Researcher: The target is a HEAT repeat domain-containing protein from Enterobacterales: MDDEKLHTYLKAIGMGCFVTYYSKFANSTISRADLIELLHTQEGYTEKSCGSRTSKARAIISAGASEEALRLIIASNRVNDDLRDEARKLLMKIFP

The starting minibinder is: NLEVTEEMVDSPTFRRGMILDAYEQALEDTGSPEEALEAAREMREFMEQHPELAREIIREDLRNELRDLQ

Predicted complex (target, then binder):
């Protein structure tokens, strides 16, 4: 995936959203409609926003860019320490 | 047949939406209106510097929305 596209997608998804819901986005057995409903009920995003976040997060994963995305989140000055630690744990779990 | 048109892609609605999304996501992640404003400016600048990539992103968003209606 193009680096500019990846950065833009992470901004549109939200780094916290990508990390928190990564296992759901990566699970191909969960439908797009179910992910939209999950994000809408859990976070209160609009349905349009839930659709956009889901599509972009799944595009990152399908492109094999998940490791790069997580490393960008870990390096970001726009994440707090708790989210950064969560991203580190996820990275080590999936890409040991 | 509902199809994505370039008139839809060129509409300011989706560009404004992406900028607003960048603001809201950065505010969510940082709790800082200053960081949220900077993220919005970066998204606007991205669209100005990479207009064809921005159009591709908007086009994909529109395809997903149309799929959801069917």
């Amino acid at each position: 995936m193009d680096d500019e596209k990846l950065h833009t997608y992470l901004k549109a998804i939200g780094m916290g959203c990508f990390v928190t819901y990564y296992s759901k986005f990566a699970n191909s057995t969960i439908s797009r409609a179910d992910l939209i409903e999950l994000l809408h009920t859990q976070e209160g995003y609009t349905e349009k926003s839930c659709g956009s976040r889901t599509s972009k997060a799944r595009a990152i994963i399908s492109a094999g860019a998940s490791e790069e995305a997580l490393r960008l989140i870990i390096a970001s000055n726009r994440v707090n320490d708790d989210l950064r630690d969560e991203a580190r744990k996820l990275l080590m779990k999936i890409f040991p | 047949n509902l199809e994505v048109t370039e008139e839809m892609v060129d509409s300011p609605t989706f560009r404004r939406g992406m900028i607003l999304d960048a603001y809201e996501q950065a505010l969510e992640d940082t709790g800082s209106p200053e960081e949220a404003l900077e993220a919005a400016r970066e998204m606007r600048e991205f669209m100005e510097q990479h207009p064809e990539l921005a159009r591709e992103i908007i086009r994909e968003d529109l395809r997903n929305e149309l799929r959801d209606l069917q």

Modeller: Nothing here is measured; all structures and effects on binding are computed predictions.

Researcher: H50->Y in the binder: keep or toss?

Modeller: Keep; predicted binding improves greatly. Histidine and tyrosine both rest against target E4 from this loop position, but the pose shifts. Binder D21 gains a salt bridge to target K48, and binder Q25 moves from target A12 and G14 toward S52. The larger ring may seat the binder better. This mutant becomes the baseline.

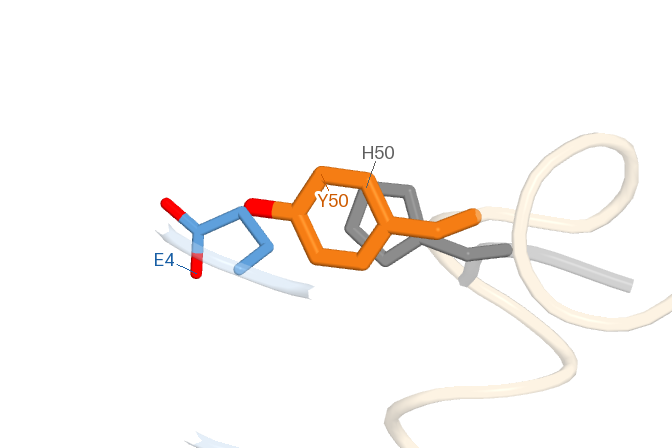
H50->Y beside target E4, with the old side chain gray, the new one orange and the target blue. The close-ups each come from a single predicted structure, whose polar contacts are dashed; the text counts only contacts that most of the models share.

Researcher: Up, down or flat: how does N64->E affect binding?

Modeller: Sharply down, in the prediction. In helix 4, glutamate retains asparagine's hydrogen bond to target S55 and adds a salt bridge to target R32. That looks favorable, so the contacts don't explain the loss. We keep asparagine.

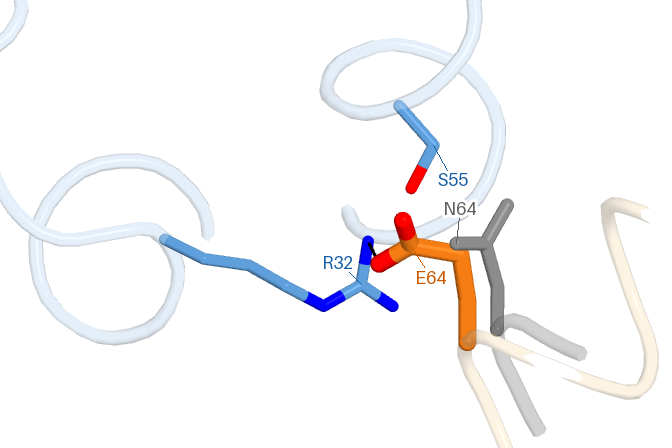
N64->E with target R32 and S55.

Researcher: Does Q25->L + I57->S + D61->Y weaken or strengthen the grip?

Modeller: It greatly weakens the predicted grip. In the baseline, binder Q25 hydrogen-bonds to target S52, binder I57 lies against target K5 and Y9, and binder D61 pairs with target K56. The mutant cannot be placed reliably and is dropped. It removes an amide, nonpolar bulk and a charge together, so no single mutation can be blamed.

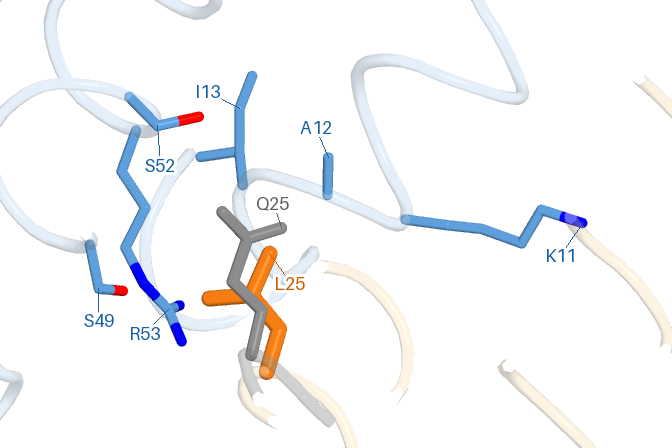
Q25->L laid onto the baseline pose, near target A12, S49, S52 and R53.

Researcher: Keep or toss D29->S + I57->V + E60->G?

Modeller: Toss; modelled binding is much worse, with no dependable pose. Binder D29 normally forms a salt bridge with target R53, while binder E60 pairs with target K5 and hydrogen-bonds to Y9. Losing those acids could be costly, as could trimming binder I57 or putting flexible glycine in helix 4.

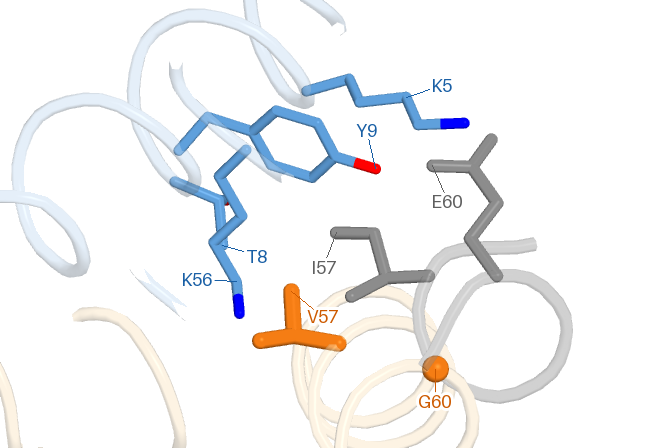
I57->V + E60->G with target K5, T8, Y9 and K56.

Researcher: Is binding up, down or flat with E24->K?

Modeller: Down, as computed, so glutamate stays. Neither side chain makes a lasting target contact from this helix 2 position, leaving no direct explanation. Added positive charge may be unwelcome near a target surface rich in lysine and arginine.

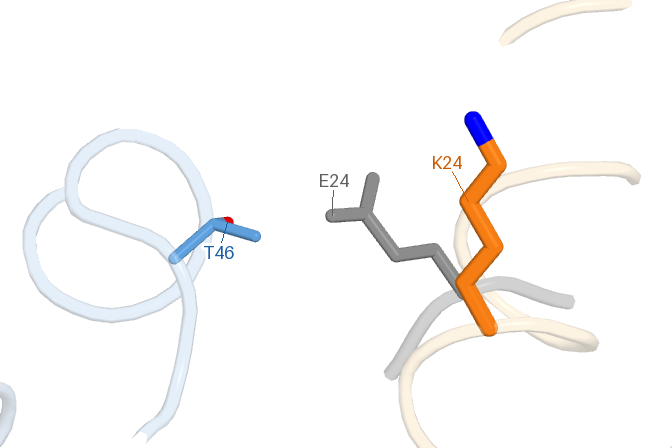
E24->K near target T46.

Researcher: Does E28->I + D29->N + R67->Q loosen or tighten the hold?

Modeller: It is expected to loosen it severely, and no clear pose emerges. Binder E28 and D29 both pair with target R53 in the baseline, and E28 also hydrogen-bonds to target T46 and S49. Losing these acids probably outweighs any relief from removing binder R67's charge beside target R32. The baseline stands.

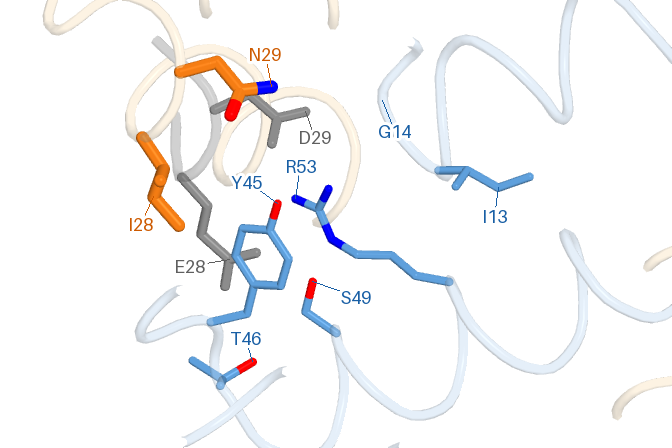
E28->I + D29->N laid onto the baseline pose, near target Y45, T46, S49 and R53.

Researcher: D29->F alone: keep or toss?

Modeller: Toss; predicted binding falls steeply and the pose becomes uncertain. Phenylalanine cannot replace the salt bridge from helix 2 to target R53. Serine and asparagine also removed this charge in mutants that fared badly, which suggests the acid matters, although here bulk could contribute too.

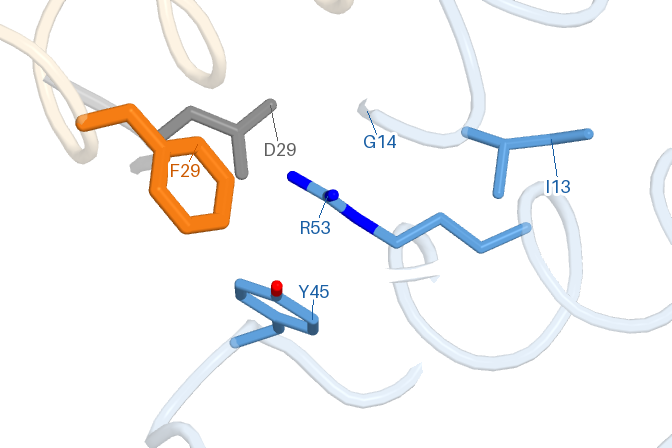
D29->F laid onto the baseline pose, near target I13, G14, Y45 and R53.

Researcher: Up, down or flat for E42->A?

Modeller: Flat, by prediction. Helix 3 loses its salt bridges from this position to target K11 and R78, and binder M43 leaves target T8. Those bridges apparently add little, as is common when water competes for the charges. The baseline keeps E42.

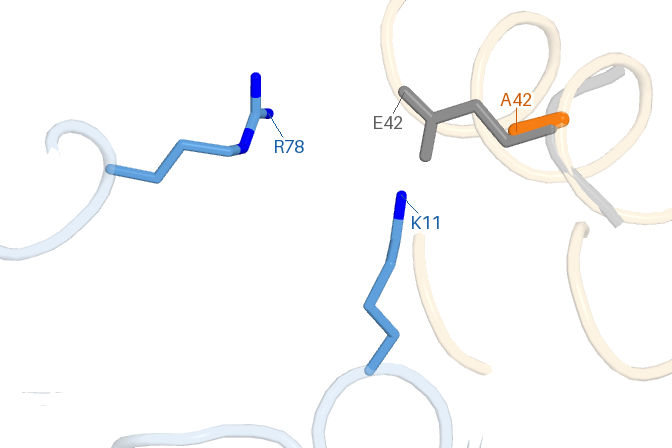
E42->A with target K11 and R78.

Researcher: Does E28->D weaken or strengthen binding?

Modeller: It weakens predicted binding a great deal. From helix 2, glutamate lies against target Y45, hydrogen-bonds to T46 and S49, and pairs with R53. Aspartate has the same charge but is one carbon shorter, and only grazes Y45 and R53. Reach appears to matter, so glutamate stays.

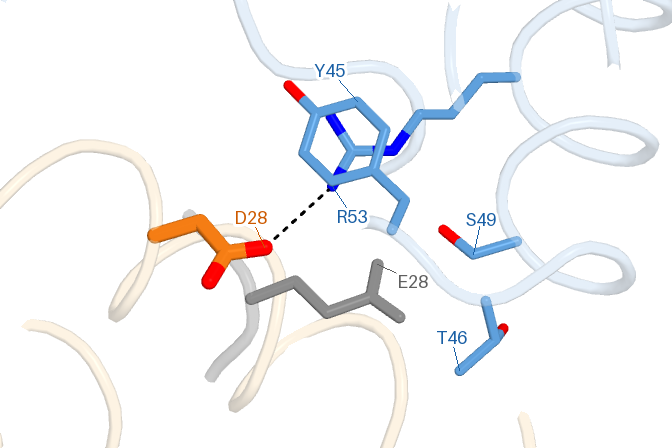
E28->D with target Y45, T46, S49 and R53.

Researcher: Do we keep or toss Q25->H?

Modeller: Keep; computed binding improves. Glutamine hydrogen-bonds to target S52, whereas histidine nestles against target A12, I13, G14 and R53, hydrogen-bonding to R53 and the backbone of K11 and A12. Further along helix 2, binder D29 gains the backbone of target M15 and G16, though binder E28 gives up some contacts. A flat, polar ring may suit this spot because it can both pack and hydrogen-bond. This is the new baseline.

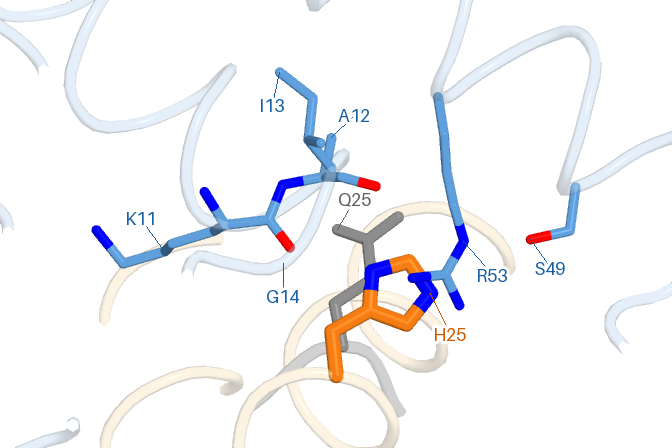
Q25->H with target K11, A12, I13, G14 and R53, the old binder laid onto the new pose.

Researcher: A39->Y + Y50->T + I57->L: up, down or flat?

Modeller: Far down in the model, without a trustworthy pose. In the baseline, binder A39 only brushes target K11 and R78, binder Y50 meets target E4, and binder I57 meets target Y9. Losing the helpful tyrosine at 50 is a plausible cause, but the mutations aren't separated. None is kept.

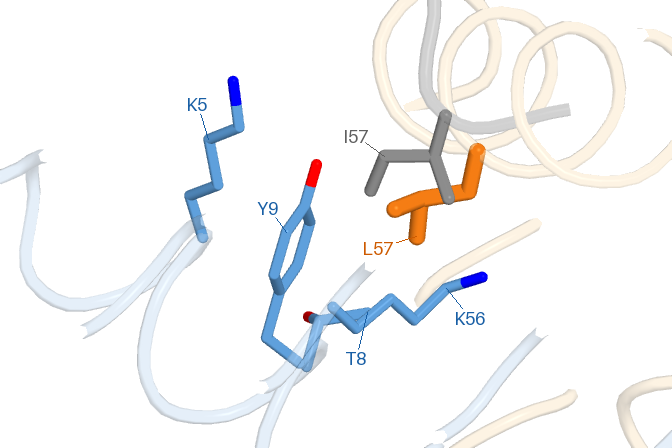
I57->L with target K5, T8, Y9 and K56.

Researcher: Is the grip weaker or stronger with H25->L?

Modeller: Much weaker, as predicted. Leucine still touches target A12 and R53, but its side chain cannot make histidine's hydrogen bonds. Binder D29 also loses the backbone of target M15 and G16. Packing alone seems insufficient here, and histidine stays.

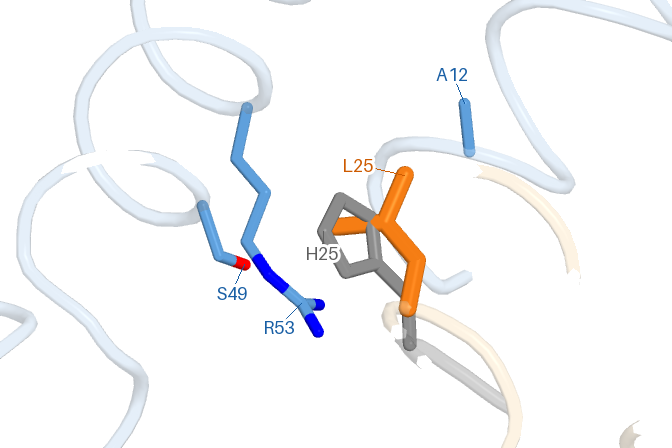
H25->L with target A12, S49 and R53, the old binder laid onto the new pose.

Researcher: And H25->E, keep or toss?

Modeller: Toss; expected binding worsens. The pose shifts, and glutamate hydrogen-bonds to target S52, much as glutamine did, instead of the backbone of target K11 and A12. The loss is smaller than with leucine, consistent with a site that prefers polar groups and especially histidine's ring.

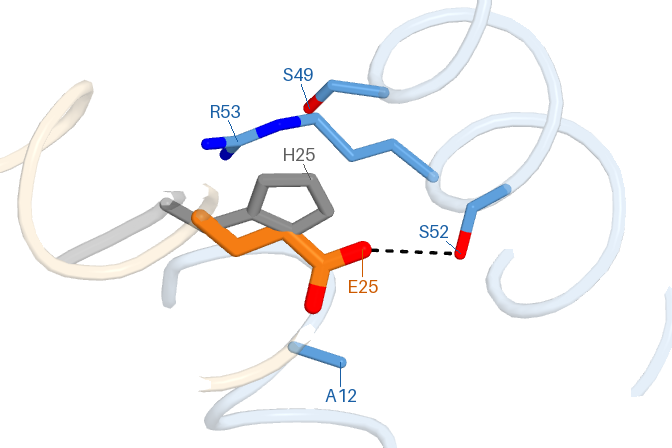
H25->E with target A12, S49, S52 and R53, the old binder laid onto the new pose.

Researcher: Does A39->R send binding up or down, or leave it flat?

Modeller: Predicted binding is flat. Alanine hardly reaches the target from helix 3, while arginine lies along target K11 and hydrogen-bonds to its backbone. However, it also approaches positive target R78, and binder H25's contacts rearrange. Gains and costs may cancel, and the baseline is unchanged.

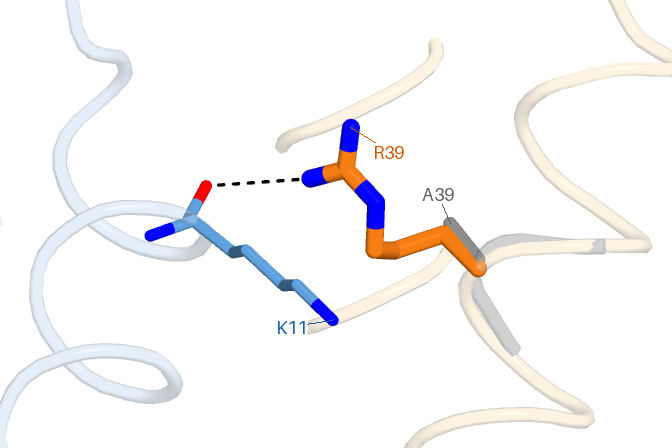
A39->R with target K11, the old binder laid onto the new pose.

Researcher: Does G17->A weaken or strengthen the grip?

Modeller: Neither; the modelled grip is essentially unchanged. Alanine generally favors a helix more than glycine does, but neither holds a target contact at this point in helix 2. Glycine stays.

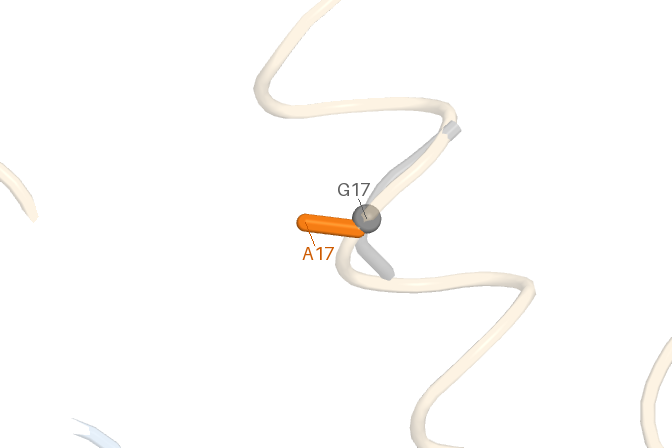
G17->A, with no target residue near enough to draw.

Researcher: Keep or toss A39->R + I58->L + R63->E?

Modeller: Keep; predicted binding improves, making this the baseline. Binder R39 again engages target K11, while helix 4 positions 58 and 63 have no persistent target contact before or after. Binder D21, E24 and H25 gain links to target K48, T46 and S49 respectively, though H25 loses others. Since A39->R alone is neutral, one or both helix 4 mutations probably contribute, perhaps together with the arginine.

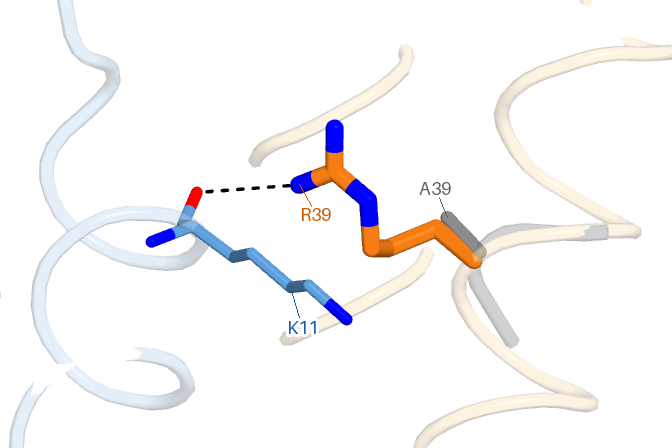
A39->R from the combined mutant beside target K11, the old binder laid onto the new pose.

Researcher: Up, down or flat with E24->Q?

Modeller: Flat, as computed. The hydrogen bond from binder position 24 to target T46 fades, but binder E28 picks one up with T46, possibly compensating. A neutral amide seems tolerated where lysine was not. The baseline retains E24.

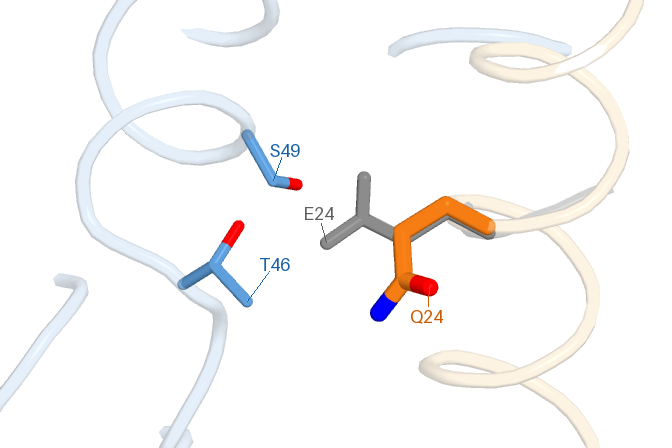
E24->Q with target T46 and S49.

Researcher: Does T13->I loosen or tighten the hold?

Modeller: Neither, according to the prediction. This helix 2 position has no regular contact with the target as threonine or isoleucine, which may be why the change in polarity matters little. It isn't carried forward.

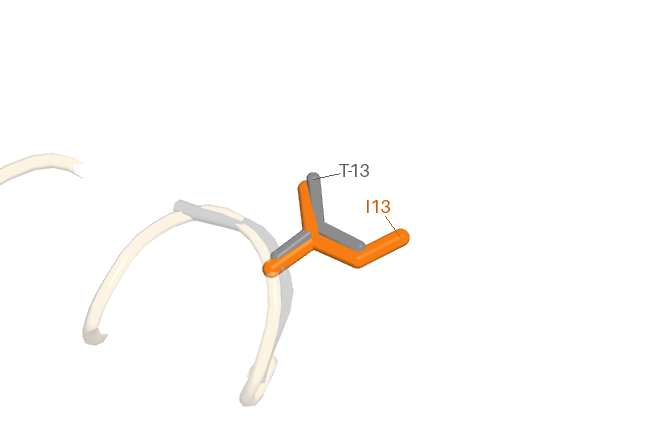
T13->I, with no target residue near enough to draw.

Researcher: R15->K + R39->D + F46->V: keep or toss?

Modeller: Toss; modelled binding is far worse. Binder position 15 has no stable target contact either way. Binder D39 gains a salt bridge to target R78 but lacks arginine's bond to the target K11 backbone, and valine at 46 scarcely reaches target E4 and T8, where phenylalanine rested. The pose also shifts. Lost aromatic packing may matter, but its share isn't isolated.

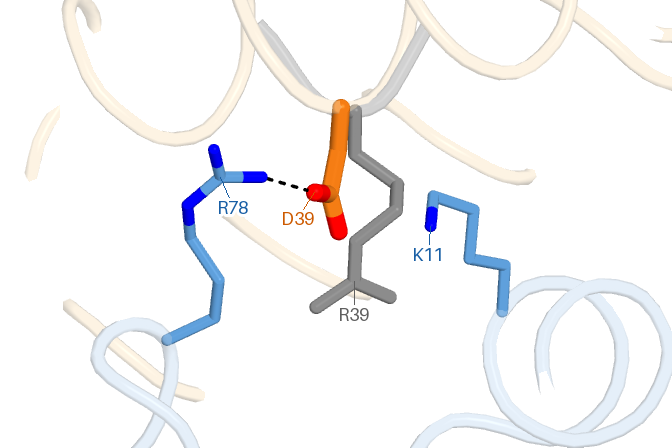
R39->D with target K11 and R78, the old binder laid onto the new pose.

Researcher: Which design is best overall?

Modeller: The one carrying Q25->H + A39->R + H50->Y + I58->L + R63->E, confidently placed and predicted to bind far better than the start: NLEVTEEMVDSPTFRRGMILDAYEHALEDTGSPEEALERAREMREFMEQYPELAREILREDLENELRDLQ

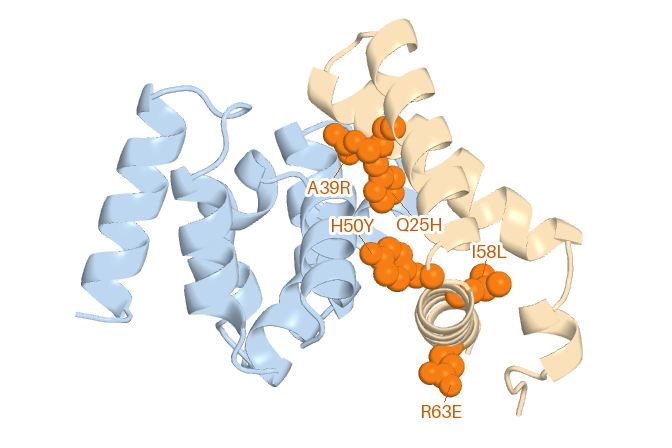
The final complex, with the target pale blue, the binder pale orange and side chains that differ from the start as orange spheres.

Researcher: What does this target want from a binder?

Modeller: The predictions favor a polar helix 2 gathered around target R53. That means histidine at binder position 25 for packing and hydrogen bonding, glutamate at 28 for charge and reach, and aspartate at 29.

They also favor tyrosine at binder position 50, against target E4. Binder F46, L53 and I57 extend that packing over target K5, T8 and Y9, while helix 4 acids meet target K5, R32, K48 and K56. Support for these is less direct, since binder positions 46, 57, 60 and 61 change only in combinations and the rest are untested.

The predictions argue against leucine or glutamate at binder position 25, shortening 28, replacing the acid at 29, lysine at 24 and glutamate at 64. Salt bridges alone are a poor guide: those from binder E42 appear dispensable, and adding one at 64 accompanies a large predicted loss.